# Editing a minibinder against a phage restriction alleviation protein

The starting design is a 69-residue minibinder with four helices: HTLAEELIRANRRMFEISASEGLKEMIRIMKEAEWSEKNAKQLVVNILVNGFAFSPKEAERIFNKVYNQ

Its target is a restriction alleviation protein from an unclassified Caudoviricetes phage: MSKELKPCPFCGREAMDLFGYNYHKVGCSNVNCDIYGVAKYPDDWNTRVYENVTVEMVRNAVDLHEQNMAEIAELREALMDVIDGYPDYDLVDRTGLSLDRCKEIWRIAKGE

Binder helices 1 and 3, with the loop residue W35, lie against a largely nonpolar stretch of the target that includes V55, M57, V58, A61 and V62. Binder helices 2 and 4 meet the target's loops around F10, D34, I35 and V38. Binder residues G51, F52 and A53 make backbone hydrogen bonds, the first to target V49 and the others to target K40.

All structures and binding outcomes here are computed predictions, not measurements. Each candidate edits the running best binder, which is initially the starting design.

1. Binder E16 has no steady contact, L43 rests on target M57, V58 and A61, and A53 meets target K40, D44 and T47. Does E16->P + L43->A + A53->G weaken binding? Yes, predicted binding is far weaker. A43 only grazes target A61, G53 keeps just its bond to target K40, and G51 loses its bond to target V49. Lost packing and a helix-disrupting proline could both contribute.

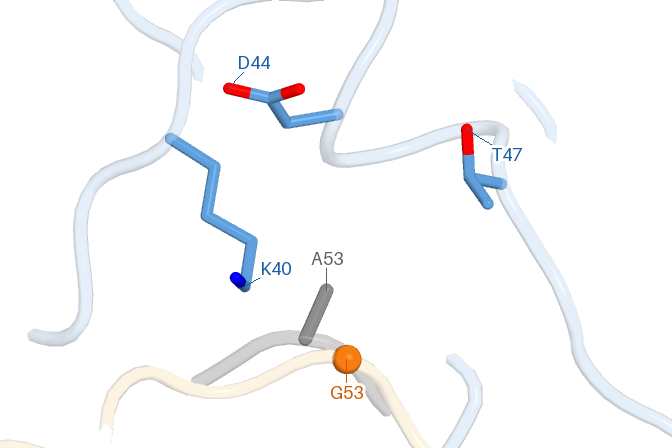
A53->G is shown with the old side chain in gray, the new residue in orange, and target K40, D44 and T47 in blue. Each close-up shows one of several predicted models, with close polar atoms joined by dashes; the description keeps to bonds found in a majority of the models.

2. Binder E34 brushes target H65 and M69, N50 lies against target M57, and E58 against target V38. What does E34->R + N50->D + E58->D do to affinity? It raises predicted affinity, and all three edits enter the running best. The new residues keep much the same partners, while binder I62 gains target V38. Such similar contacts do not explain the gain.

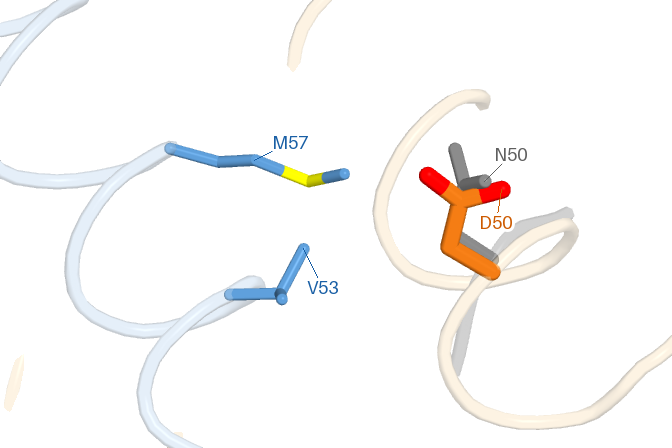
N50->D is shown beside target V53 and M57.

3. Binder A4 touches target V62, F52 nestles against target P9 and R48, and V66 meets target D34. With a budget only for improved binders, does A4->V + F52->K + V66->R qualify? It doesn't; predicted binding drops sharply. V4 adds target R59 and R66 forms a salt bridge with target D34, but K52 trades its packing partners for target F10, and G51's backbone bond disappears. Losing the aromatic ring plausibly outweighs the additions.

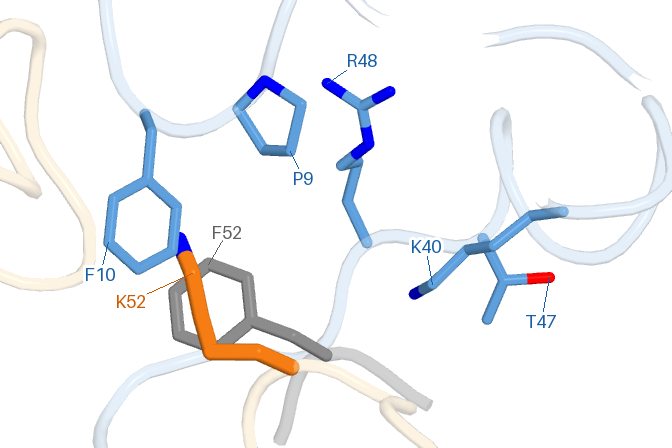
F52->K is shown among target P9, F10, K40 and R48.

4. Binder L3 rests on target V62, G51 bonds backbone to backbone with target V49, and D58 touches target V38. How does L3->Q + G51->T + D58->E bind compared with the running best? It is predicted to bind much more weakly. Q3 only skims target H65, and T51 touches target V49 without the hydrogen bond. A branched side chain may prevent the close approach that glycine allows.

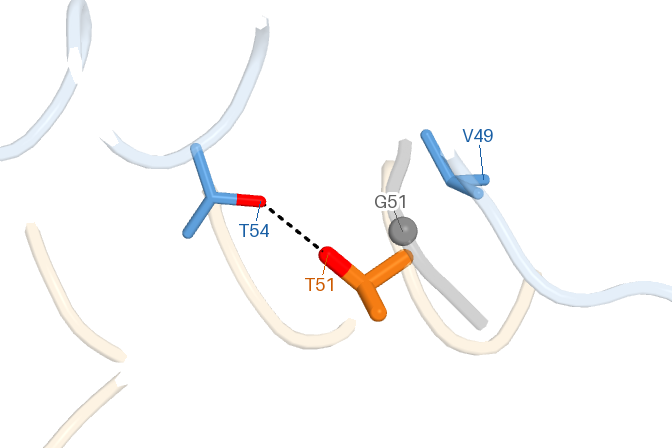
G51->T is shown beside target V49 and T54.

5. Binder S20 hydrogen-bonds to target F10 and D34, A53 meets target K40, D44 and T47, and V66 touches target D34. Does S20->T + A53->L + V66->Y make a weaker binder? No, predicted binding is about unchanged, and the edits are not kept. Y66 reaches target F10 and bonds to target D34, while T20 loses that bond and L53 loses its bond to target K40. Gains and losses may cancel.

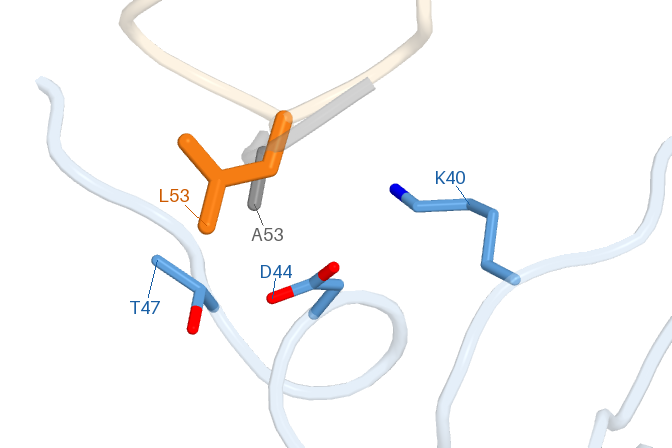
A53->L is shown with target K40, D44 and T47.

6. Binder D50 touches target M57, F52 lies against target P9 and R48, and I62 against target F10, I35 and V38. What does D50->L + F52->I + I62->L do to affinity? It lowers predicted affinity greatly. L50 keeps its partner, but I52 loses target R48, and L62 exchanges target I35 and V38 for D34. Positions 52 and 62 remain nonpolar, which suggests that shape matters too.

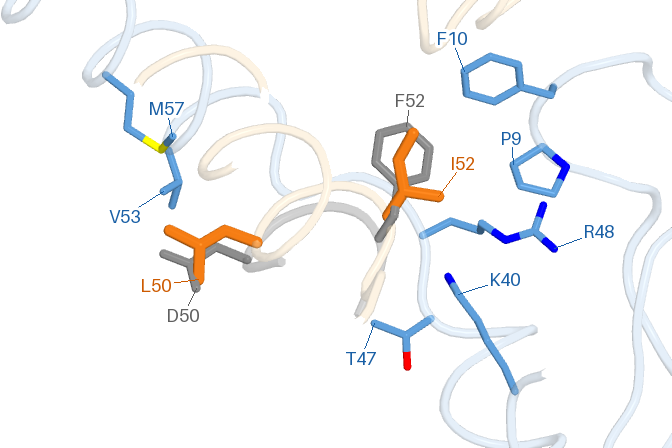
F52->I + D50->L is shown with target P9, R48 and M57.

7. Binder I8 sits against target V55, V58 and R59, while A19 and G51 make backbone bonds to target P9 and V49, respectively. If only improved binders earn a place, does I8->Y + A19->Q + G51->W earn one? It doesn't; predicted binding falls steeply. The binder cannot be placed reliably, so its new contacts are unknown. All three side chains grow, and crowding is a likely cause.

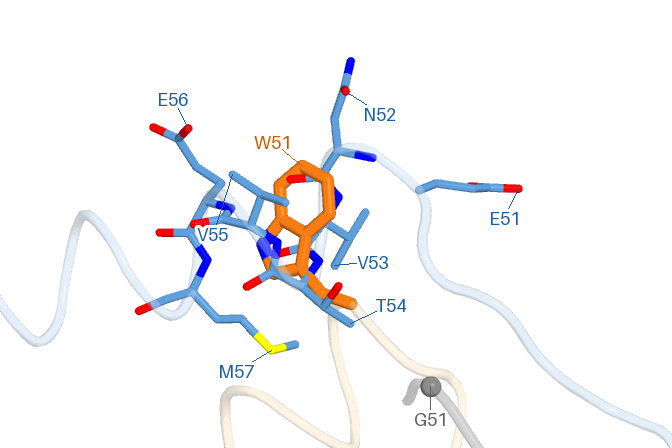
G51->W is laid onto the earlier design's pose, near target N52, V53, T54 and M57.

8. Binder A4 touches target V62, A33 bonds through its backbone to target H65, and K65 rests on target D34. How does A4->Q + A33->D + K65->R compare with the running best? Its modelled binding is about the same, so the running best stays. Q4 shifts to target R59, D33 adds a bond to target H65, and R65 bonds to the backbone of target D34 and Y36. These polar bonds may merely replace bonds to water.

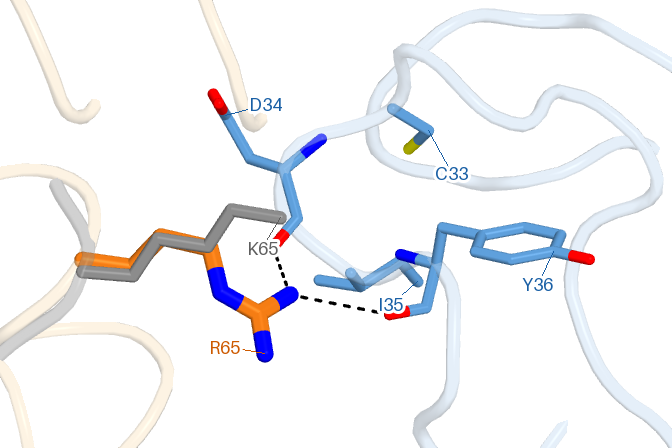
K65->R is shown with target C33, D34, I35 and Y36.

9. Binder I8 contacts target V55, V58 and R59, and D50 contacts target M57. Does I8->L + D50->A weaken binding? No, predicted binding is stronger, and both edits join the running best. Each position keeps its partners, while binder R12 gains target Y50 and binder A4 loosens from target V62. Leucine and alanine both favor helices, and alanine removes a charge beside methionine; either effect could help.

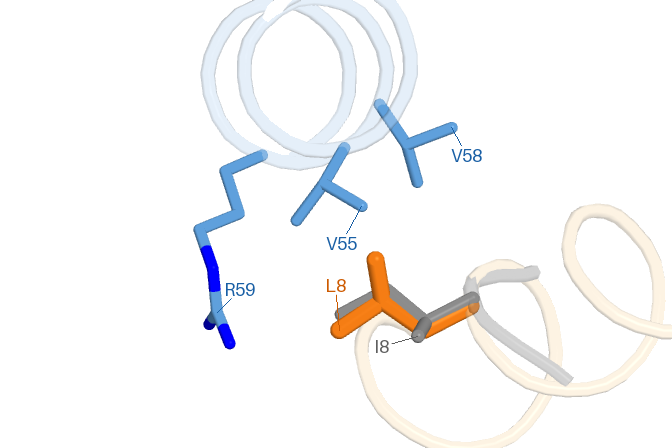
I8->L is shown against target V55, V58 and R59.

10. Binder R34 brushes target H65, D58 touches target V38, and I62 meets target F10 and I35. What does R34->E + D58->E + I62->V do to affinity? It lowers predicted affinity. The edited positions keep their partners, though binder F54 loses target K40. The contacts offer little explanation, but two edits reverse part of the favorable second candidate.

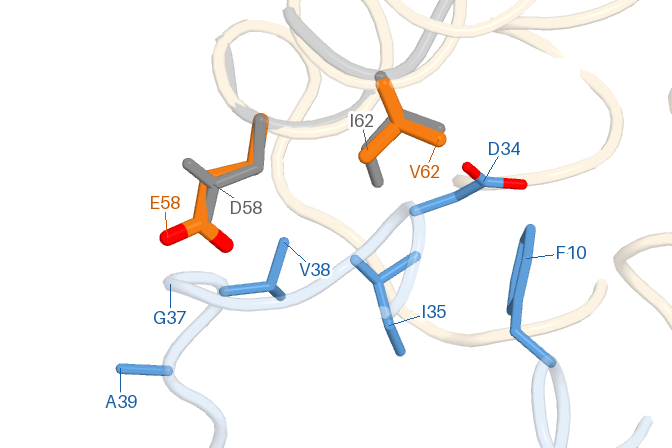
I62->V + D58->E is shown with target F10, I35 and V38.

11. Binder A4 now only grazes target V62, and D58 rests on target V38. Is A4->L + D58->E worth funding if binding must improve? It isn't; predicted binding goes down. L4 reaches target R59 and V62, but binder L8 loses target R59, and E58 only skims target V38 and A39. The longer acid may fit less well, although its effect is not isolated.

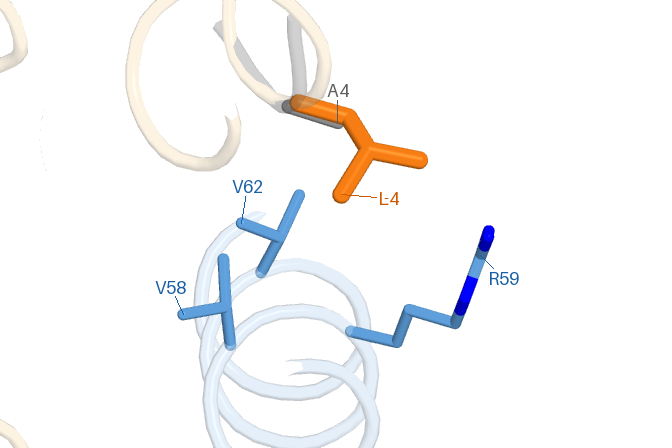
A4->L is shown beside target V58, R59 and V62.

12. Binder A19 bonds to target P9 and touches target F10, N39 brushes target N68, and I62 meets target F10 and I35. How does A19->M + N39->Q + I62->L bind relative to the running best? More weakly, by prediction. The edited positions retain their contacts and M19 adds packing against target P9, but binder S18, L23 and L48 all lose target F10. Methionine's bulk may disturb the fit around that ring.

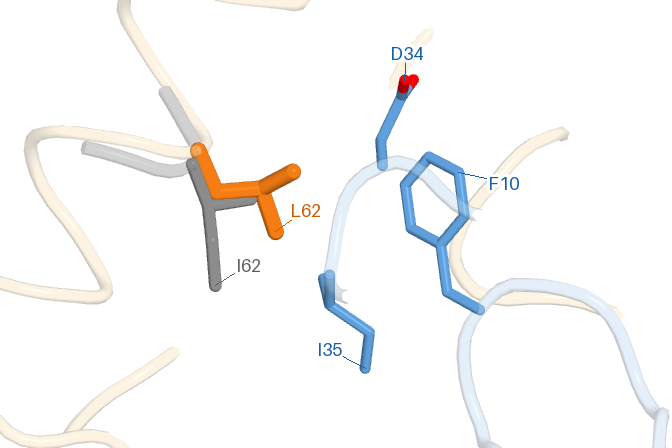
I62->L is shown with target F10, D34 and I35.

13. Binder N11 hydrogen-bonds to target T54 and touches target V58, while D58 meets target V38. Does N11->V + D58->E make a weaker binder? No, predicted binding holds about steady, and the running best stays. V11 settles against target Y50 and V53, binder F15 and I47 also gain target V53, and E58 keeps its partner. New nonpolar packing may offset the lost hydrogen bond or a cost of glutamate.

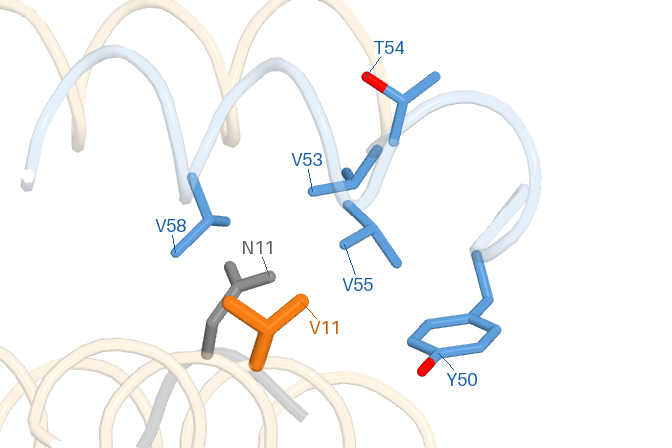
N11->V is shown among target Y50, V53, T54 and V58.

14. Binder L8 lies against target V55, V58 and R59, N11 bonds to target T54, and D58 touches target V38. What does L8->I + N11->L + D58->E do to affinity? It lowers predicted affinity. L11 reaches target Y50 and V53, I8 lacks the contact with target R59, and binder L43 loses target V58. Comparison with the previous candidate points to isoleucine at 8, leucine at 11, or both as the poorer fit.

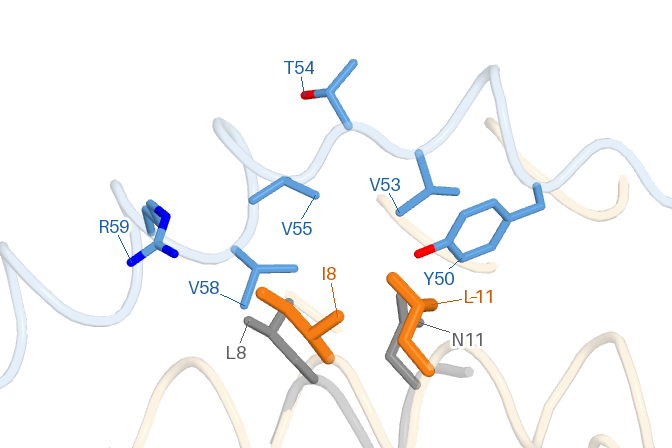
L8->I + N11->L is shown with target Y50, V53, V55 and V58.

15. Binder A4 grazes target V62, N11 meets target T54 and V58, and I62 touches target F10 and I35. On a budget reserved for improvements, does A4->L + N11->V + I62->V qualify? It qualifies; predicted binding goes up, and this becomes the running best. L4 covers target V58 and R59, V11 meets target Y50 and V53, and binder V62 keeps its partners. A broader nonpolar face on helix 1 may be responsible. Each edit appears earlier without a gain, always alongside D58->E, which may mask a benefit.

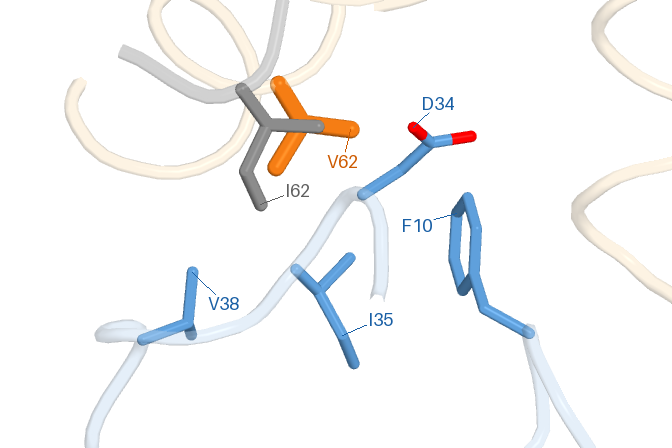
I62->V is shown with target F10, D34, I35 and V38.

16. Binder A19 meets target P9 and F10, N39 touches target L64, and F54 rests on target F10, I35 and V38. How does A19->G + N39->E + F54->I compare with the running best? It is expected to bind more weakly. E39 bonds to target H65, but binder G19, I54 and V62 all lose target F10, and I54 also loses target I35. The smaller side chains probably leave this patch poorly covered.

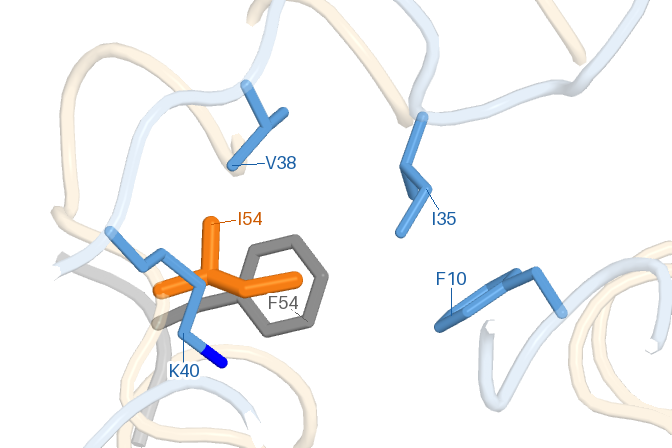
F54->I is shown among target F10, I35, V38 and K40.

17. Binder A19 sits against target P9 and F10, R34 brushes target H65 and M69, and R61 skims target G37 and V38. Does A19->K + R34->I + R61->Y weaken binding? Yes, predicted binding is far weaker. No dependable arrangement of the complex emerges, so contacts cannot explain the result. A long, charged lysine at the close-fitting position 19 is one suspect.

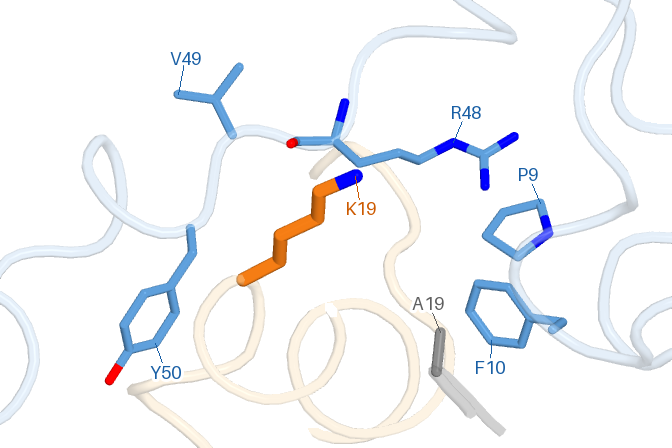
A19->K is laid onto the earlier design's pose, near target P9, F10 and R48.

The best design overall is candidate 15: HTLLEELLRAVRRMFEISASEGLKEMIRIMKEARWSEKNAKQLVVNILVAGFAFSPKDAERVFNKVYNQ

It carries A4->L + I8->L + N11->V + E34->R + N50->A + E58->D + I62->V. Its predicted binding is far better than the starting design's, and its interface is modelled with confidence.

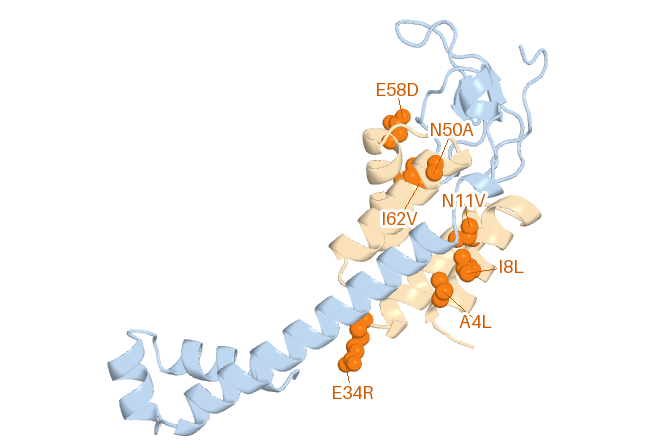
The final complex is shown with the target in pale blue, the binder in pale orange, and side chains that differ from the start as orange spheres.

The predictions favor a continuous nonpolar face on binder helix 1. Leucines at 4 and 8 cover the area around target V58, while valine at 11 and phenylalanine at 15 meet target Y50 and V53. Binder W35 and L43 extend the packing to target A61.

They also favor small residues where the backbones meet: alanine at binder position 19 beside target P9, and glycine at 51 beside target V49. Binder phenylalanines appear to suit position 52, against target P9 and R48, and position 54, against target F10, I35 and V38. On helix 4, the favored designs have aspartate at 58 and valine or isoleucine at 62. Because every candidate combines edits, these individual preferences remain inferences.

The predictions argue against bulk at binder positions 19 or 51, removing the rings at 52 or 54, returning to glutamate at 58, and uncovering target F10. Extra hydrogen bonds or salt bridges around target D34 and H65 are no assurance of a predicted gain; close backbone pairing and well-fitted nonpolar packing appear to matter more.